Changing a nanobody against a bacterial DUF1844 protein

The target was a bacterial DUF1844 domain-containing protein, or one domain of it: MAQQQHTDQALFTALLFSLHAAGMQQLGKIMNPLTGEVERDLEQAQATIEMLEMIKRKTAGNLVENENKLLARLLYELQMNYVEEAGKDQKSGTDPTSSGTTTSDTAQDKT

The starting nanobody, numbered sequentially along its chain, was: QVQLQESGGGLVQAGGSLRLSCAASGNTDGFLFRGWYRQAPGKEREFVAAIFSSGILLYADSVKGRFTISRDNAKNTVYLQMNSLKPEDTAVYYCASLSPSYWGQGTQVTVSS

Here is the predicted structure of the unmutated complex.
């Protein structure tokens, strides 16, 4: 029992760090080792975050304290980096305020 | 296809409060998060707050403790309650969803000293 619990903790930790590293690479925070470049794929990053959120739900009540803390910390880091990177995607040409293109300007006047 | 519309901006004195709303048309069930960004003149757009599909809430450090994000799924609307407003909160506030397919047009918030 103690031996298997130690092994499971190590495997679970390795899984979490592997997903976190994949997410950070997909967010452009870690260089892609195959291309040598920093590349972003926010759709893949979203999928990675959703996998970790699913893991959190399915393991609820079954993790030791250190596993809970690690999962929460790694998920928070990915989520924070994701929202920051998502904000940058609109900067260079699709920002509605910079292009002059509008679809619903009159709705703001009603408040 | 989803459209987002902000409302609730305006002029307020420092220390005051405003509540922003972001109504969505269309199905938002597949979105990872819905959230708020802001952009002051001459500055880059910055993250303010988000609510993830899981219910987890995130805040930028500069607004933590003063702003609260919430949602009403029946109205397909996300809210940003802004308390203890400061002049540095002056910006156009945008709501956004999903990486980053949908943005609102923005609502101006001006905080006078």
């Amino acid at each position: 029992m103690a031996q298997q619990q130690h092994t499971d903790q190590a495997l679970f930790t390795a899984l979490l760090f592997s997903l976190h590293a994949a997410g950070m690479q997909q967010l452009g925070k870690i260089m892609n080792p195959l291309t040598g470049e920093v590349e972003r794929d926010l759709e893949q990053a979203q999928a990675t975050i959703e996998m970790l959120e699913m893991i959190k739900r399915k393991t609820a009540g079954n993790l030791v304290e250190n596993e809970n803390k690690l999962l929460a910390r790694l998920l928070y880091e990915l989520q924070m980096n994701y929202v920051e990177e998502a904000g940058k995607d609109q900067k260079s040409g699709t920002d509605p305020t910079s292009s002059g293109t509008t679809t619903s300007d009159t709705a703001q006047d009603k408040t | 296809q989803v459209q987002l519309q902000e409302s609730g901006g305006g002029l307020v004195q420092a220390g005051g409060s405003l509540r922003l709303s972001c109504a969505a048309s269309g199905n938002t069930d597949g979105f990872l998060f819905r959230g708020w960004y802001r952009q002051a003149p001459g500055k880059e757009r910055e993250f303010v707050a988000a609510i993830f599909s899981s219910g987890i809430l995130l805040y930028a450090d500069s607004v933590k403790g003063r702003f609260t994000i919430s949602r009403d799924n029946a109205k397909n609307t996300v809210y940003l309650q802004m308390n203890s407003l400061k002049p540095e909160d002056t910006a156009v506030y945008y709501c956004a969803s999903l990486s980053p397919s949908y943005w609102g047009q923005g609502t101006q918030v001006t905080v006078s000293s």

Every structure and every shift in binding described here was computed, not measured.

The first variant made the changes G30N and L32S in the binder's CDR1 loop. G30 had grazed target Q46 and E50, while L32 had packed against target Q46, I49 and Y82. Predicted affinity fell, and the starting design remained the template, the best design so far and the base for further changes. No reliable pose emerged, but serine was probably too small and polar to replace leucine.

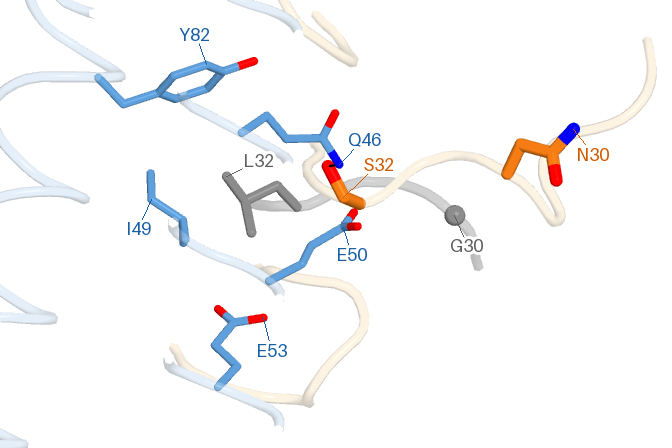
Binder changes L32S and G30N near target Q46, I49 and Y82, with old side chains gray, new ones orange and target residues blue. The close-ups each come from a single predicted structure, whose polar contacts are dashed; only those that persist from model to model count as bonds in the text.

Next came S99P in CDR3, where serine had lightly touched target L42, E43, Q46 and Y82. The calculation disfavored it and could not place the binder with confidence. Proline restricts the backbone, which may have suited the loop poorly while its neighbor was L98.

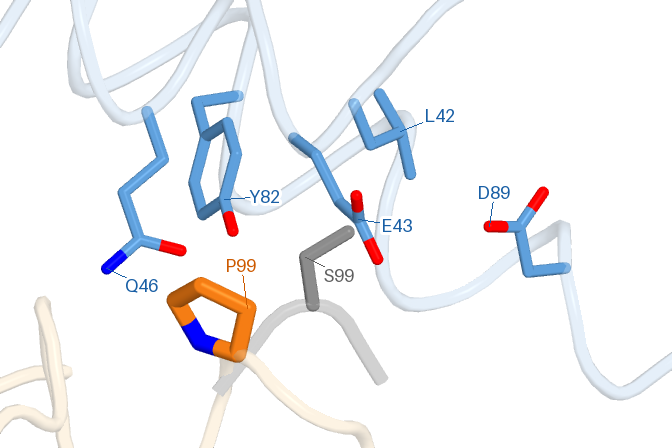
S99P laid onto the template's pose, near target L42, E43, Q46 and Y82.

L32I was then combined with L58W and Y59S in CDR2. L32 had rested on target Q46, I49 and Y82, L58 had covered target Y76, Q79, M80 and V83, and Y59 had just reached M80. Predicted affinity was lower. Tryptophan may have been too bulky against the helix, though without a dependable pose no single change could be blamed.

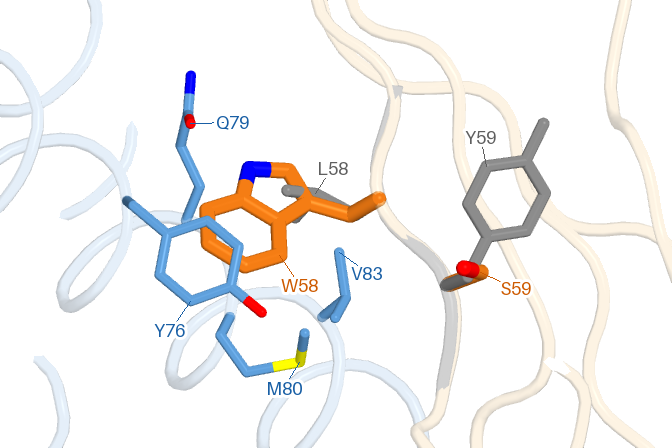
L58W and Y59S laid onto the template's pose, beside target Y76, Q79, M80 and V83.

Another variant paired L98G with S99N. Both old residues had made only glancing contact, L98 with target Q46 and Y82, and S99 with those and with L42 and E43. Predicted affinity rose sharply, and this variant became the template. N99 packed against target Q46 and hydrogen-bonded to it, as two amides readily can, while G98 only brushed Y82. Losing the leucine may also have let the loop settle, but neither change was tested alone.

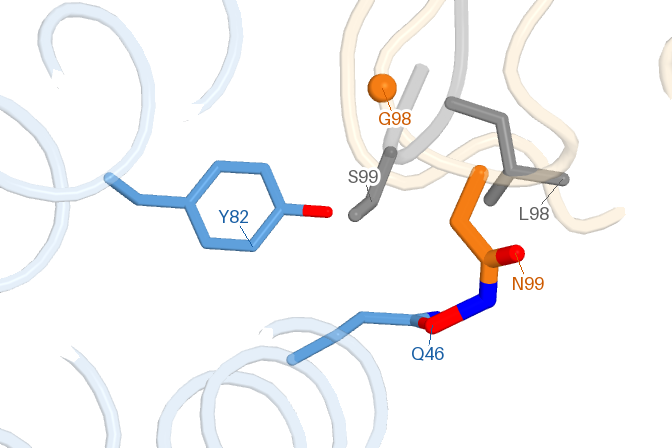
S99N and L98G near target Q46 and Y82, with the old binder laid onto the new pose.

L58V and G98S followed, replacing the leucine that lay on target Y76, Q79, M80 and V83 and the glycine that skimmed Y82. This variant was less likely to bind, by the model, and was dropped. S98 gained packing and a hydrogen bond with target Y82, but V58 held only Y76 and M80. The lost packing, or lost flexibility at position 98, may have outweighed the new bond.

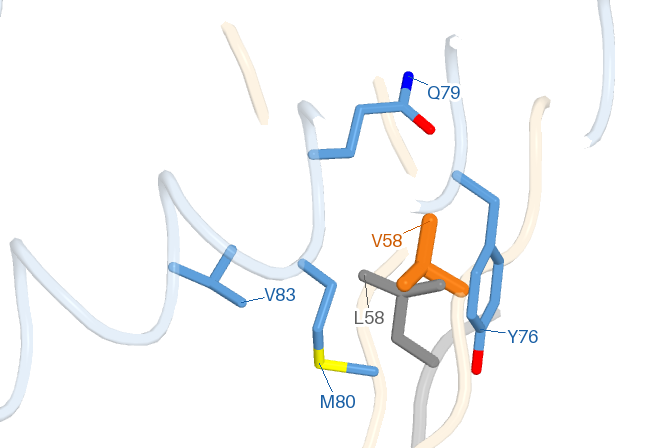
L58V beside target Y76, Q79, M80 and V83.

F33S and L58D altered two hydrophobic residues, F33 against target Y82 and V83, and L58 against the patch from Y76 to V83. Predicted affinity fell steeply, and no trustworthy pose was found. Removing an aromatic ring and putting a charge against a largely nonpolar surface could each have been costly.

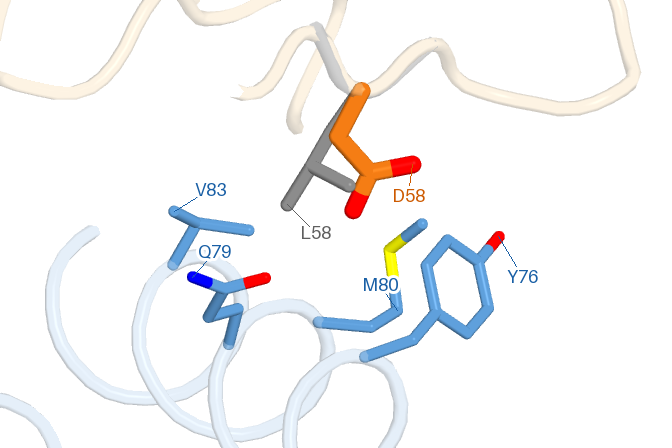
L58D laid onto the template's pose, against target Y76, Q79, M80 and V83.

I56Q changed a CDR2 isoleucine that, in this template, only grazed target K56, L75 and Q79. The calculation favored it, and it was carried forward. The pose shifted, leaving the binder's Q56 in light contact with target Y76 and Q79. These contacts did not explain the gain, although a polar side chain may suit such a loosely packed site.

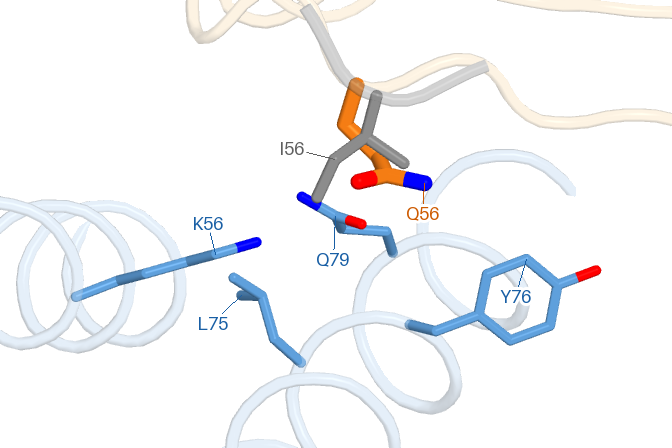
I56Q among target K56, L75, Y76 and Q79.

N99P replaced the asparagine that had packed against target Q46 and hydrogen-bonded to it. The change was predicted to be harmless but no help, so the template kept N99. In a shifted pose, P99 still lay against Q46. The hydrogen bond therefore seemed dispensable, and the contrast with S99P suggested that proline's effect depended on its surroundings, perhaps on the removal of L98.

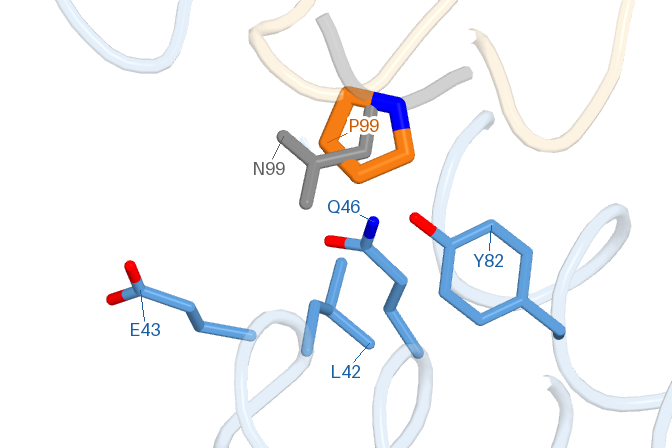
N99P near target L42, E43, Q46 and Y82.

S54H, L58Y and S101T were tried together. S54 had packed and hydrogen-bonded with target E53, L58 had lain on target Y76, Q79 and M80, and S101 had hydrogen-bonded to target Q90. Predicted affinity was much lower. The pose moved, and although Y58 kept the packing and added a hydrogen bond to Q79, H54 scarcely reached E53 and T101 only brushed target S92. Losing both serines' bonds was a plausible cause.

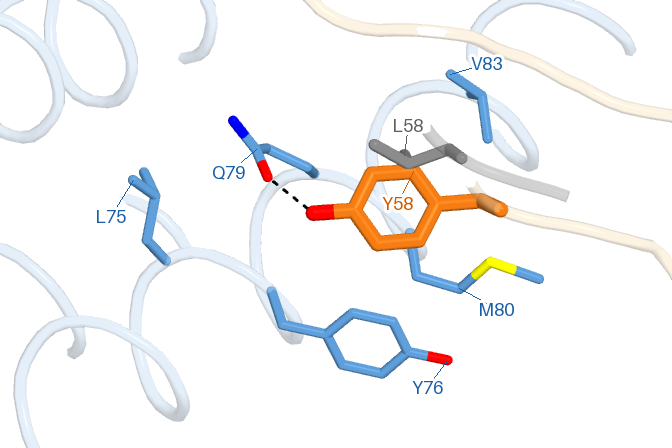
L58Y beside target Y76, Q79, M80 and V83.

The next variant carried F31L, G98N and N99P. F31 had no consistent partner, G98 had skimmed target Y82, and N99 had packed and bonded with target Q46. Predicted affinity stayed about level, and the template stood. With the pose shifted, L31 still lacked a steady contact, P99 rested on Q46, and N98 hydrogen-bonded to target Y82 while packing against it and A86. Extra contacts at position 98 again came without a net gain.

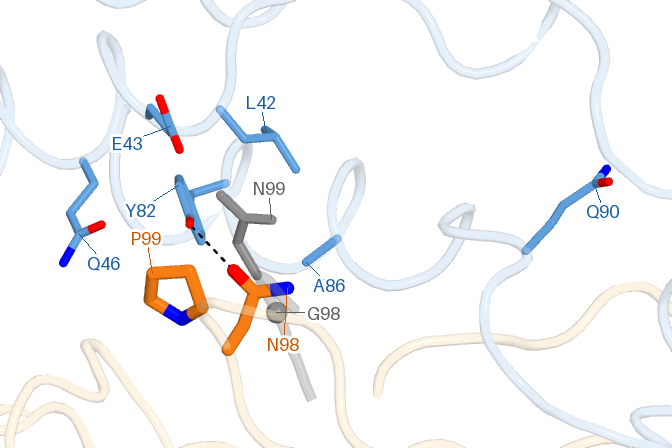
N99P and G98N near target Q46, Y82 and A86.

Q56M was paired with L58D, where the binder's Q56 had lightly touched target Y76 and Q79 and L58 had packed against both and M80. The pair was predicted to be very harmful, and the binder could not be placed reliably. Both variants containing D58 had now fared badly, suggesting a cost for burying its charge, though each included another change.

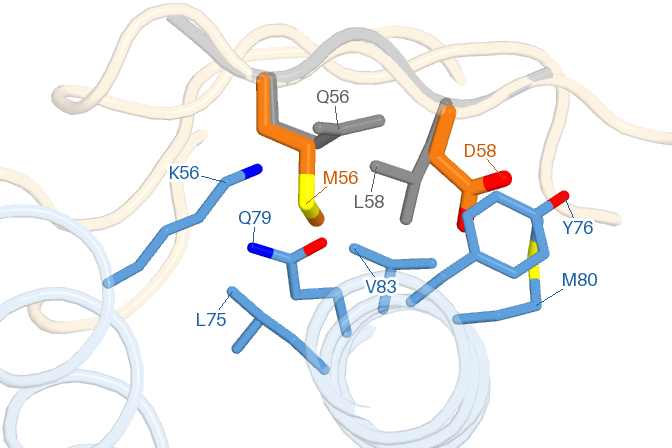
L58D and Q56M laid onto the template's pose, near target K56, Y76, Q79 and M80.

S54T and G98Y enlarged the serine bonded to target E53 and the glycine next to target Y82. The calculation strongly disfavored the result and gave no firm pose. Tyrosine may have been too large for position 98, or threonine's extra methyl group may have disturbed the bond to E53.

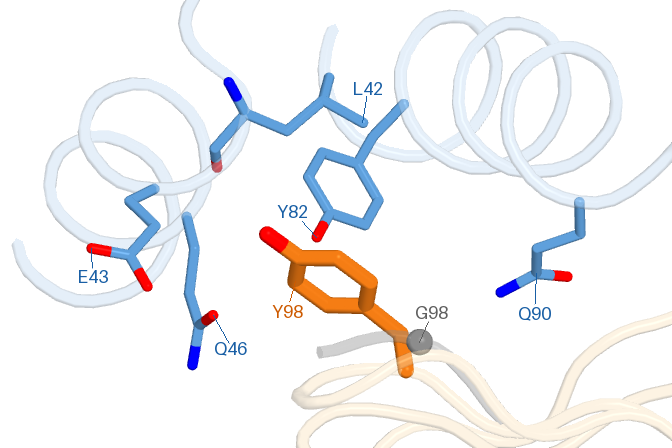
G98Y laid onto the template's pose, near target Q46, Y82 and Q90.

F52I, L58F and S101F came next. F52 had packed against target Q79 and V83, L58 against Y76, Q79 and M80, and S101 had bonded to target Q90. Predicted affinity fell a long way. The binder was modelled in a different pose, with I52 on target F17, F58 on target F17, L70, R73 and L74, and F101 on target L11 and A14. This relocation probably reflected a poorer fit at the original site.

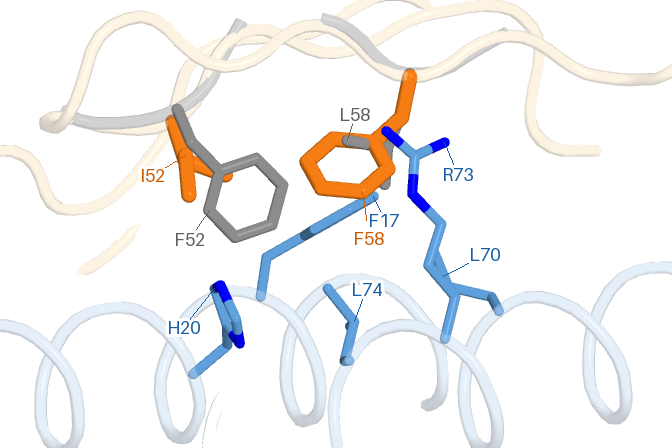
L58F and F52I near target F17, L70, R73 and L74, with the old binder laid onto the new pose.

F52L and S54W replaced the ring lying on target Q79 and V83 and the serine bonded to target E53. By the model, this variant was far less likely to bind, and its pose was uncertain. Leucine may have covered the helix less well, and tryptophan may not have fitted where serine had.

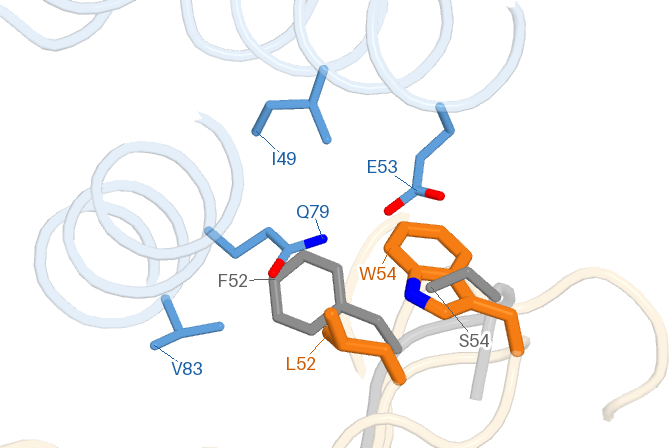
S54W and F52L near target I49, E53, Q79 and V83.

L32F, Q56D and L58V were then combined. L32 had packed against target Q46, I49 and Y82, Q56 had grazed target Y76 and Q79, and L58 had covered Y76, Q79 and M80. Predicted affinity was higher, and all three entered the template. In a shifted pose, F32 kept leucine's partners and also reached target E50. The binder's D56 formed a salt bridge with target K56 and a hydrogen bond to Q79, despite the like charge of target E53 nearby. V58 retained leucine's contacts, and the backbone of binder Y59 gained a hydrogen bond to target Y76, while N99 lost its packing against Q46. The larger ring and the charge pair were plausible contributors, but their effects could not be separated.

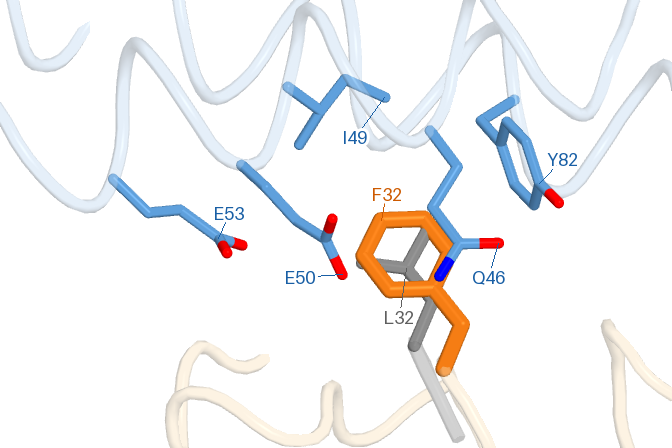
L32F among target Q46, I49, E50 and Y82.

L57H changed a CDR2 leucine that had only just reached target Y76. Predicted affinity was about the same, and the template kept L57. Histidine made the same faint contact, suggesting that this side chain contributed little.

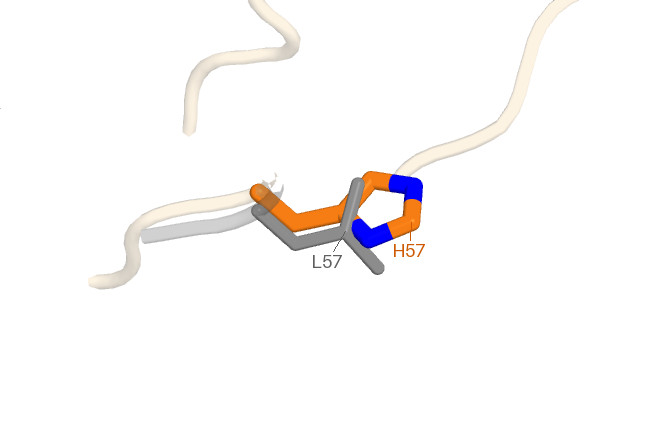
L57H, with no target residue close enough to be drawn.

The best design carried L32F, I56D, L58V, L98G and S99N, and had a confidently modelled interface and far higher predicted affinity than the start: QVQLQESGGGLVQAGGSLRLSCAASGNTDGFFFRGWYRQAPGKEREFVAAIFSSGDLVYADSVKGRFTISRDNAKNTVYLQMNSLKPEDTAVYYCASGNPSYWGQGTQVTVSS

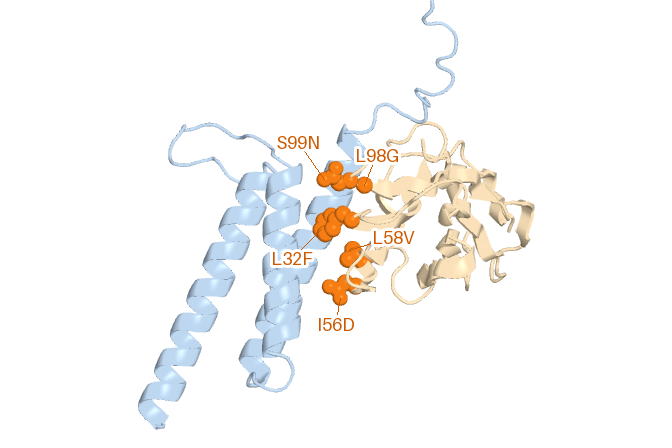
The whole final complex, with the target pale blue, the binder pale orange and side chains that differ from the start as orange spheres.

Overall, the predictions favored hydrophobic cover for the target's helical surface. Binder F32 lay against target Q46, I49, E50 and Y82, while the binder's aromatic F33, F47 and F52 gathered around target V83. Position 58 suited a moderate aliphatic residue, leucine or in some settings valine, against target Y76, Q79 and M80. The binder's framework residues Y37, R45 and W103 met the target from V83 to Q90, although they, like F47, were never varied.

Around that core, the predictions favored polar residues: small serines at binder positions 54 and 101 for target E53 and Q90, and glutamine or aspartate at 56, the latter pairing with target K56. In CDR3 they favored glycine at 98, with asparagine or proline at 99 facing target Q46. They disfavored variants that put aspartate at 58, shrank F33 or F52, placed serine at 32, enlarged S54 or S101, or put an aromatic ring at 58 or 98, although each of these warnings came from changes made in combination.